The binder covers a surface made mostly of loops, with a few helical residues among them, on the 1,6-anhydro-N-acetylmuramyl-L-alanine amidase AmpD from Pseudomonadota. All structures here are computed, and each gain or loss in binding is a prediction rather than a measurement.

Target sequence: MWLDEGWIEEDWVHRLQSPNQDARPMGTVIDTLVVHCISLPERGRDTSLITDLFLNRLDCHAHPSFGELIGLHVSSHFLIDRDGSITQFVSCEKRAWHAGISSAMYRSNFNHFSIGIELLGDIYTPFEGAQYASLKRLALELQARYPLKYAMAHSEIAPTRKTDPGPFFDWKGLRKSNTYELQIDGL

Starting binder, a 68-residue minibinder: MSFQTKALILDHHLNHAETEEEQVEAIERALDALGFSEEEKQRFRDIRAARGTDAMLRAIIDALRRRS

Predicted complex (target, then binder):
């Protein structure tokens, strides 16, 4: 069994457990991928700053804008670096803290039943081919373990509040146009 | 403070708010952490009362984007 209680036990996924997690509601069916992007500072490319944020280790002196970030508790299940490297912060059996107030498809509270995937990046810049390759590999691995039905943007579950992953994210590898239904490109 | 930093502060507060009542309380905490005045908070509350939580959140986001 490659997953040990919701962790991918493969050498292409680095495990760095975040304290920013809690239990999913009892009986939850994990059926949704939520795709995000993030960078610190905005448009930055230093992955270690995102890792530090999710691990509650962000140095407030690393950038003038970070003082207000101290004490924030946010996370995702996965982060995909520009070179395609994957880090897992939260067991897929547990709730990561990535969606916030969210509603779509007559459902709410997307943290409950989704897996959050962050790509290092921003809404102004195309993502790297290596990130798409890793995202596909990750999505296939997760689909083999969970009854995934949907892939959605953070902006689609929180449209009044969020814009990520933005218009430069190419959905073709995860779903067809005009649908939320997960359909991973066959290789 | 960048918009991205303000959005992360908002995300932090909104991740555990499941019911309408919890959302109201979480938004209030986020507004305090973001440094909004009592006068500004009252304007957001009035928007929520008139047009709902989504309208309130949009107004907060618009305010966070604006710079003088």
């Amino acid at each position: 069994m490659w997953l040990d209680e919701g962790w991918i036990e493969e050498d292409w996924v680095h495990r760095l457990q975040s304290p920013n997690q809690d239990a999913r509601p009892m009986g939850t069916v994990i059926d949704t991928l939520v795709v995000h992007c993030i960078s610190l500072p905005e448009r930055g490319r230093d992955t270690s700053l995102i890792t530090d944020l999710f691990l509650n280790r962000l140095d407030c002196h690393a950038h003038p804008s970070f003082g207000e970030l101290i004490g924030l508790h946010v996370s995702s299940h996965f982060l995909i670096d520009r070179d395609g490297s994957i880090t897992q912060f939260v067991s897929c059996e547990k709730r990561a803290w990535h969606a916030g107030i969210s509603s779509a498809m007559y459902r709410s509270n997307f943290n409950h039943f989704s897996i959050g995937i962050e790509l290092l990046g921003d809404i102004y810049t195309p993502f790297e081919g290596a990130q798409y390759a890793s995202l596909k590999r990750l999505a296939l691995e997760l689909q083999a373990r969970y009854p995934l039905k949907y892939a959605m943007a953070h902006s689609e579950i929180a449209p009044t509040r969020k814009t990520d992953p933005g218009p430069f994210f190419d959905w073709k590898g995860l779903r067809k146009s005009n649908t939320y239904e997960l359909q991973i490109d066959g290789l | 403070m960048s918009f991205q930093t303000k959005a992360l502060i908002l995300d932090h507060h909104l991740n555990h708010a499941e019911t309408e009542e919890e959302q109201v309380e979480a938004i209030e905490r986020a507004l305090d952490a973001l440094g909004f005045s009592e006068e500004e908070k009252q304007r957001f509350r009035d928007i929520r009362a008139a047009r709902g939580t989504d309208a309130m959140l949009r107004a907060i986001i618009d305010a966070l984007r604006r710079r003088s």

The binder's first helix runs from the target's Glu68, Leu69 and Leu72 to the loop spanning Trp97 to Ile101. Its fourth helix lies against the target's Thr160 and Arg161.

## Design 1: glutamine at position 7

What does A7Q, in the first helix, do to the starting design? It gives a better predicted binder. The binder's Ala7 only grazes the target's Lys162, whereas glutamine reaches far enough to hydrogen bond with the backbone of Arg161. That added bond probably explains the gain, and this design becomes the running best.

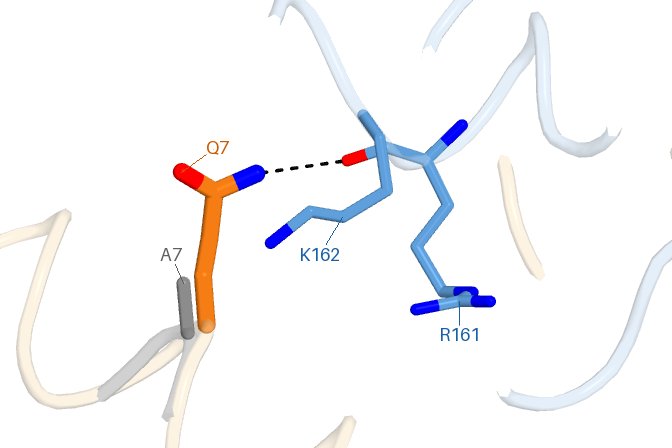
A7Q beside the target's Arg161 and Lys162, with the old side chain gray, the new one orange and target residues blue. Each close-up shows one of several predicted models, with close polar atoms joined by dashes; the text goes by what most predictions agree on, which may be fewer bonds.

## Design 2: the end of the first helix

How does the running best respond to N15S/H16Q/A17R/I61V? Predicted binding is far weaker, and no reliable bound arrangement emerges. In the running best, the binder's Asn15 hydrogen bonds to the target's Asn111 and to the backbone from Trp97 to Gly100. His16 rests against the target's Trp97, Ala17 brushes Asn109, and Ile61 lies against Arg161. Serine may be too short to replace the asparagine's network, though the blame cannot be assigned to one change.

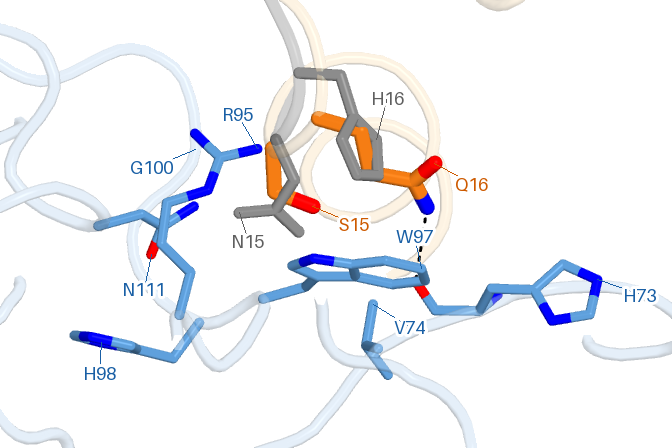
N15S/H16Q near the target's Arg95, Trp97, His98, Gly100 and Asn111.

## Design 3: asparagine at position 8

What if L8N alone is made in the first helix? The design is predicted to bind far worse, and its placement becomes uncertain. The binder's Leu8 sits against the target's Leu69. Asparagine is similar in size but polar, so it plausibly suits this greasy spot poorly. It is also a weaker helix former.

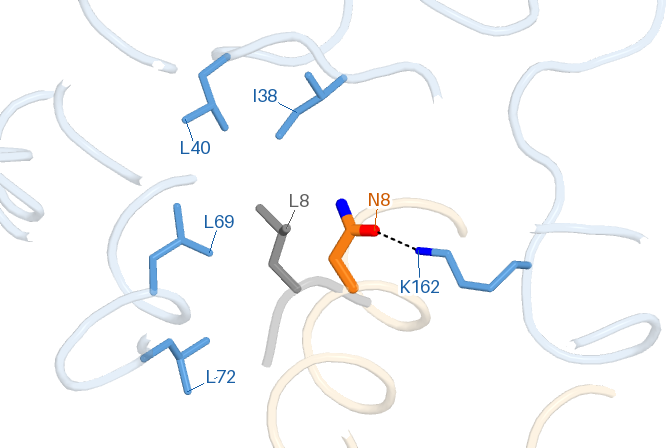
L8N among the target's Ile38, Leu40, Leu69, Leu72 and Lys162.

## Design 4: new charges and rings

Where does Q7R/H12E/N15F/R65F lead? It yields a much poorer predicted binder, with no dependable docking. The changes replace the binder's Gln7, bonded to the target's Arg161, and His12, which touches Leu72 and bonds to the His73 backbone. Arg65 only skims the target's Thr163. Phenylalanine at 15 cannot make asparagine's side-chain hydrogen bonds, one likely cause among several.

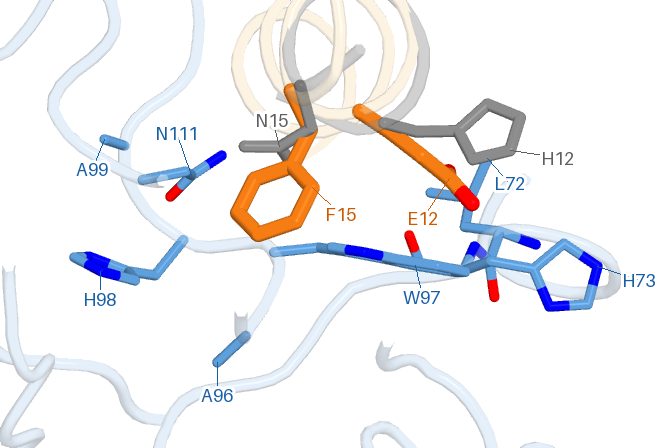
N15F/H12E, laid onto the earlier design's pose, near the target's Leu72, His73, Trp97 and Asn111.

## Design 5: positions 9, 17 and 65

Does I9A/A17H/R65K help or hurt? It is expected to hurt a great deal. In the binder, Ala9 still touches the target's Leu72 as isoleucine did, while Lys65 loses arginine's faint contact with Thr163. His17 gains contact with Ile101 and a hydrogen bond to Asn109, and Lys6 forms a salt bridge with Glu68.

However, the binder's Asn15 loses its bond to the target's His98 and its backbone bond to Asn111, and Met1 leaves Glu68. These losses, or the smaller side chain at 9, may outweigh the gains, but the contacts do not settle it.

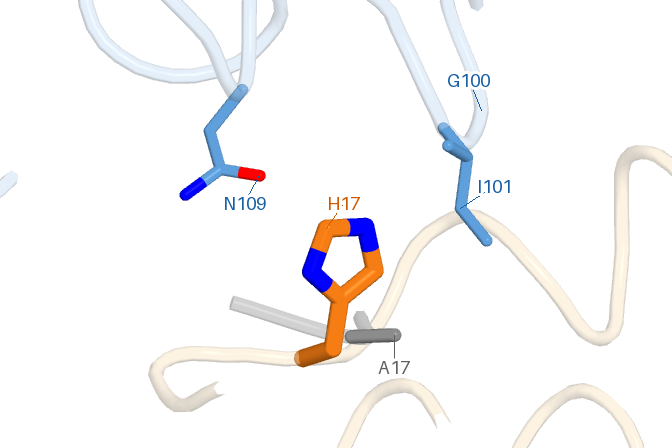
A17H beside the target's Gly100, Ile101 and Asn109.

## Design 6: the first and fourth helices

What comes of L14P/L57V/R58K/I61K? Predicted binding is much weaker, with no trustworthy model of the complex. The binder's Leu14 nestles against the target's Gly100, Ile101 and Arg161 and shares a backbone hydrogen bond with Ile101. Proline tends to distort helices and could upset that fit. The other changes face the target's Thr160 and Arg161, where a lysine at 61 might be repelled by the arginine.

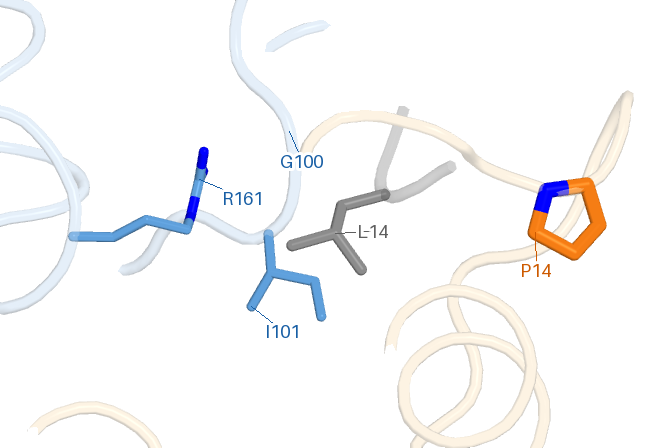
L14P, laid onto the earlier design's pose, with the target's Gly100, Ile101 and Arg161.

## Design 7: positions 4, 35 and 47

How does Q4L/G35R/I47V compare with the running best? Predicted binding is about the same, so the changes are not kept. The binder's Leu4 retains contact with the target's Glu42 but loses glutamine's hydrogen bonds to the Ser39 and Glu42 backbone. Arg35 adds a salt bridge to Glu68 where glycine had no contact, and position 47 stays clear of the target. Loss and gain may cancel, or both may matter little.

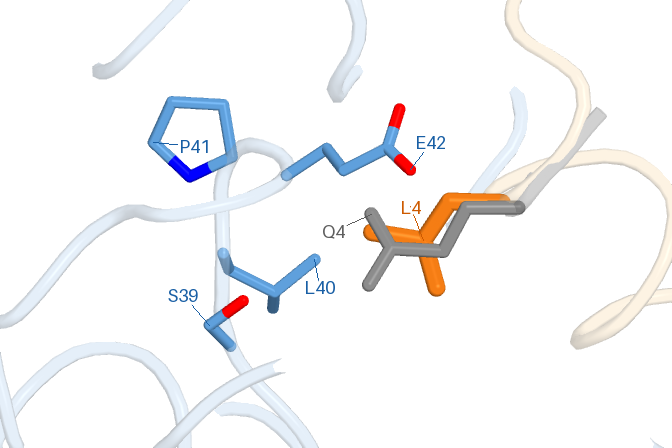
Q4L beside the target's Ser39, Leu40, Pro41 and Glu42.

## Design 8: hydrophobic and aromatic side chains

What is the effect of L14I/H16L/Q23Y/R58W? The design is predicted to bind much worse and finds no convincing position on the target. The binder's Leu14 and Gln23 both touch the target's Ile101, His16 touches Trp97, and Arg58 touches Thr160. Large rings at 23 and 58 could crowd these loops, though neither is tested alone.

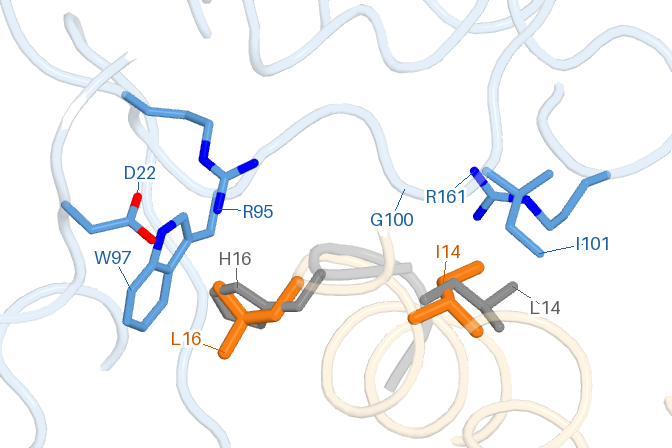
L14I/H16L near the target's Arg95, Trp97, Gly100, Ile101 and Arg161.

## Design 9: tyrosine at position 10

How much does L10Y, in the first helix, matter? It is expected to hurt badly, leaving the binding arrangement unresolved. The binder's Leu10 makes only glancing contact with the target's Arg161, so lost contact hardly explains the result. Tyrosine may be too bulky here, or may disturb the binder's own fold.

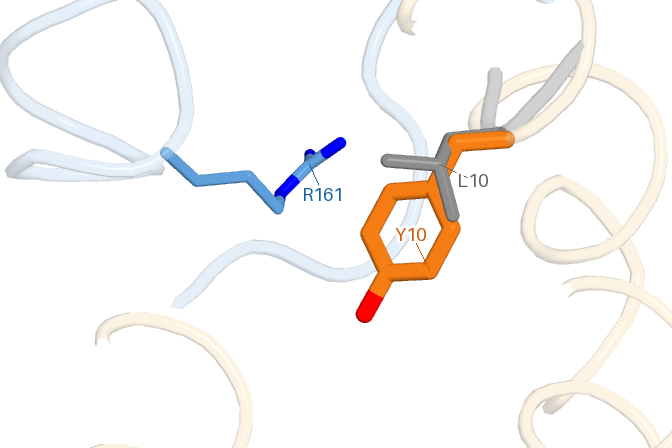
L10Y next to the target's Arg161.

## Design 10: positions 7, 14 and 23

What happens with Q7N/L14F/Q23N? This is a poorer predicted binder. The binder's Asn7 keeps the bond to the target's Arg161 backbone and adds one to Lys162, while Asn23 still touches Ile101. Phe14 meets the same neighbors as leucine but lacks the backbone hydrogen bond to Ile101. That loss may contribute, although the shorter side chains at 7 and 23 could too.

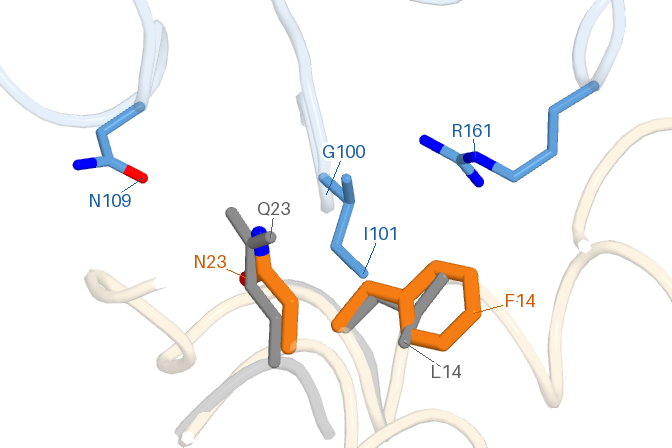
L14F/Q23N with the target's Gly100, Ile101, Asn109 and Arg161.

## Design 11: aspartate at position 40

Does E40D, in the third helix, make a difference? Predicted binding is essentially unchanged. Neither side chain has lasting contact with the target, and the charge is preserved. The running best keeps Glu40.

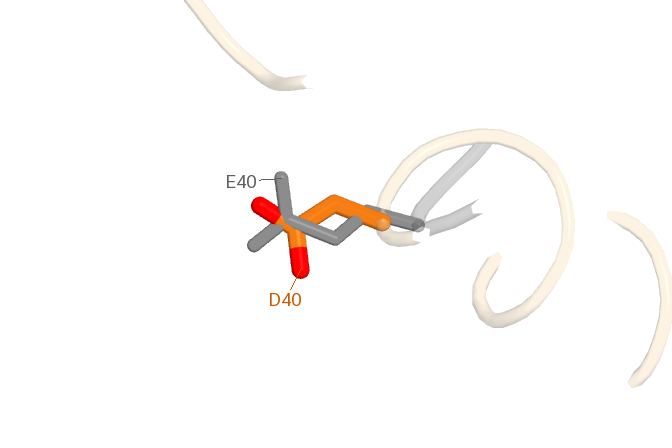
E40D, with no target residue close enough to be drawn.

## Design 12: changes across the helices

How does L14T/L34I/R51G/R58K fare? Predicted binding is stronger, and this becomes the running best. The binder's Thr14 gives up leucine's contacts with the target's Gly100 and Arg161, but touches Ile101 and hydrogen bonds to its backbone. Lys58 meets Thr160 more lightly than arginine did, and positions 34 and 51 remain off the interface.

Nearby, the binder's Gln7 settles against the target's Arg161, and Asn15 and His16 gain bonds to Arg95. Asn15 loses its bonds to His98 and Ala99, and Glu18 its salt bridge to Arg95. A small polar residue at 14 may suit the loop's exposed backbone, but the credit belongs to the whole set.

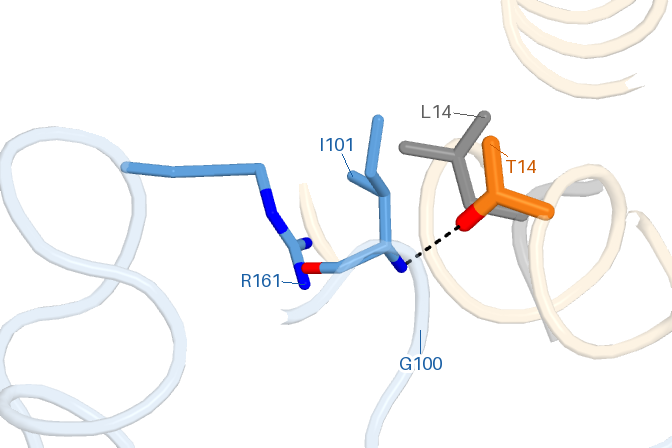
L14T beside the target's Gly100, Ile101 and Arg161.

## Design 13: along the first helix

What does Q4K/L8I/N15Y do to the new running best? It makes a far poorer predicted binder, whose orientation is left in doubt. The changes replace the binder's Gln4, bonded to the target's Ser39 backbone, Leu8, against Leu69, and Asn15, bonded to Trp97, Gly100 and Asn111. Like serine and phenylalanine, tyrosine probably cannot stand in for that compact amide, though position 15 never changes alone.

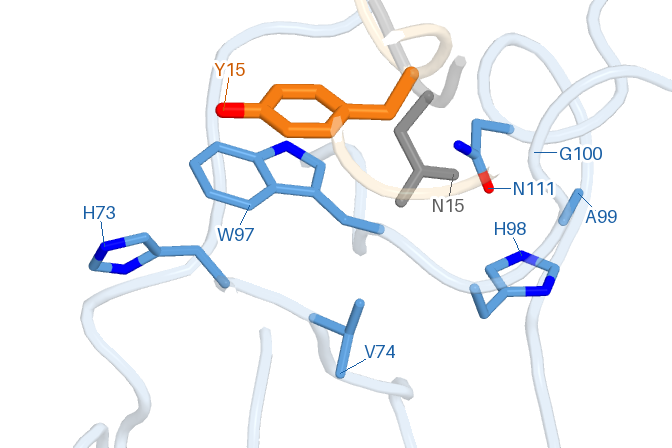
N15Y near the target's His73, Trp97, Ala99, Gly100 and Asn111.

## Design 14: positions 13, 61 and 64

Which way does H13Y/I61T/L64A move the prediction? The design is predicted to bind better and takes over as the running best. The binder's Thr61 keeps isoleucine's contact with the target's Arg161 and adds a hydrogen bond to the Thr160 backbone. Positions 13 and 64 have no stable target contact before or after.

Elsewhere in the binder, Gln7 shifts its bond from the backbone of the target's Arg161 to the side chain, Glu18 gains contact with His112, and Leu8 eases away from Leu69. The threonine's hydroxyl is a plausible source of the gain, but it is not isolated.

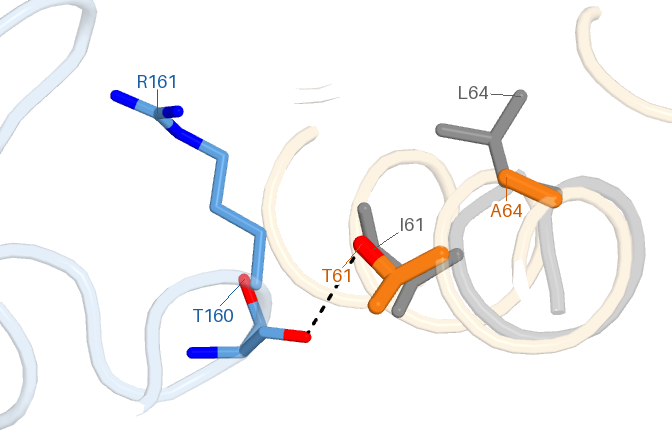
I61T/L64A near the target's Thr160 and Arg161.

## Design 15: arginine at position 58

What if K58R restores the starting residue in the fourth helix? Predicted binding stays about level. Both long, positively charged side chains lie against the target's Thr160, apparently interchangeably, and Lys58 stays.

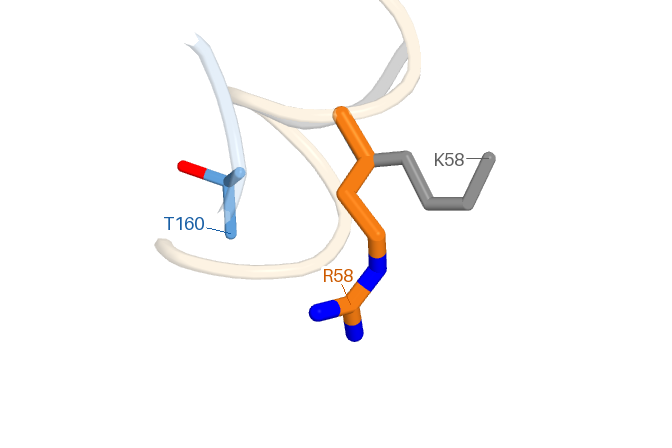
K58R beside the target's Thr160.

## What the target wants

Design 14 is the best overall, a far better predicted binder than the start, with a confidently modelled interface. It carries A7Q/H13Y/L14T/L34I/R51G/R58K/I61T/L64A.

Final sequence: MSFQTKQLILDHYTNHAETEEEQVEAIERALDAIGFSEEEKQRFRDIRAAGGTDAMLKAITDAARRRS

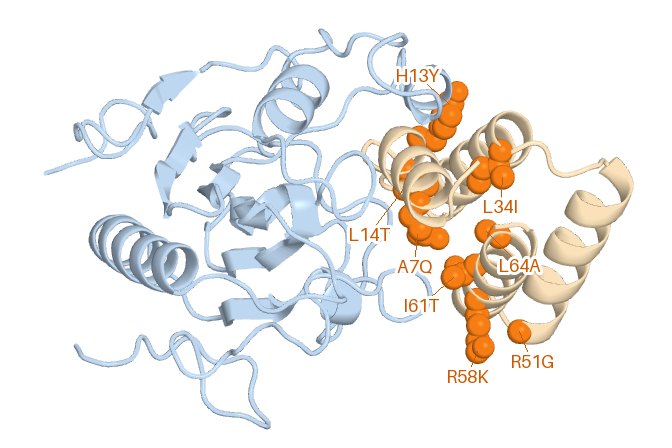
The final complex, with the target pale blue, the binder pale orange and side chains that differ from the start as orange spheres.

The predictions favor modestly sized polar side chains that hydrogen bond to the target's loops. On the binder, that means glutamine at 7 for Arg161, asparagine at 15 for Trp97, Gly100 and Asn111, and probably threonines at 14 and 61 for the Ile101 and Thr160 backbones. The best design also retains Asp11, salt-bridged to the target's Arg161 and Lys162, along with Ile9 and His12 against Leu72 and His16 against Trp97.

Leucine is favored over asparagine at binder position 8 and over tyrosine at 10, while 58 accepts lysine or arginine. The predictions also discourage replacing Asn15 or putting proline, isoleucine or phenylalanine at 14, although that evidence comes only from combined changes.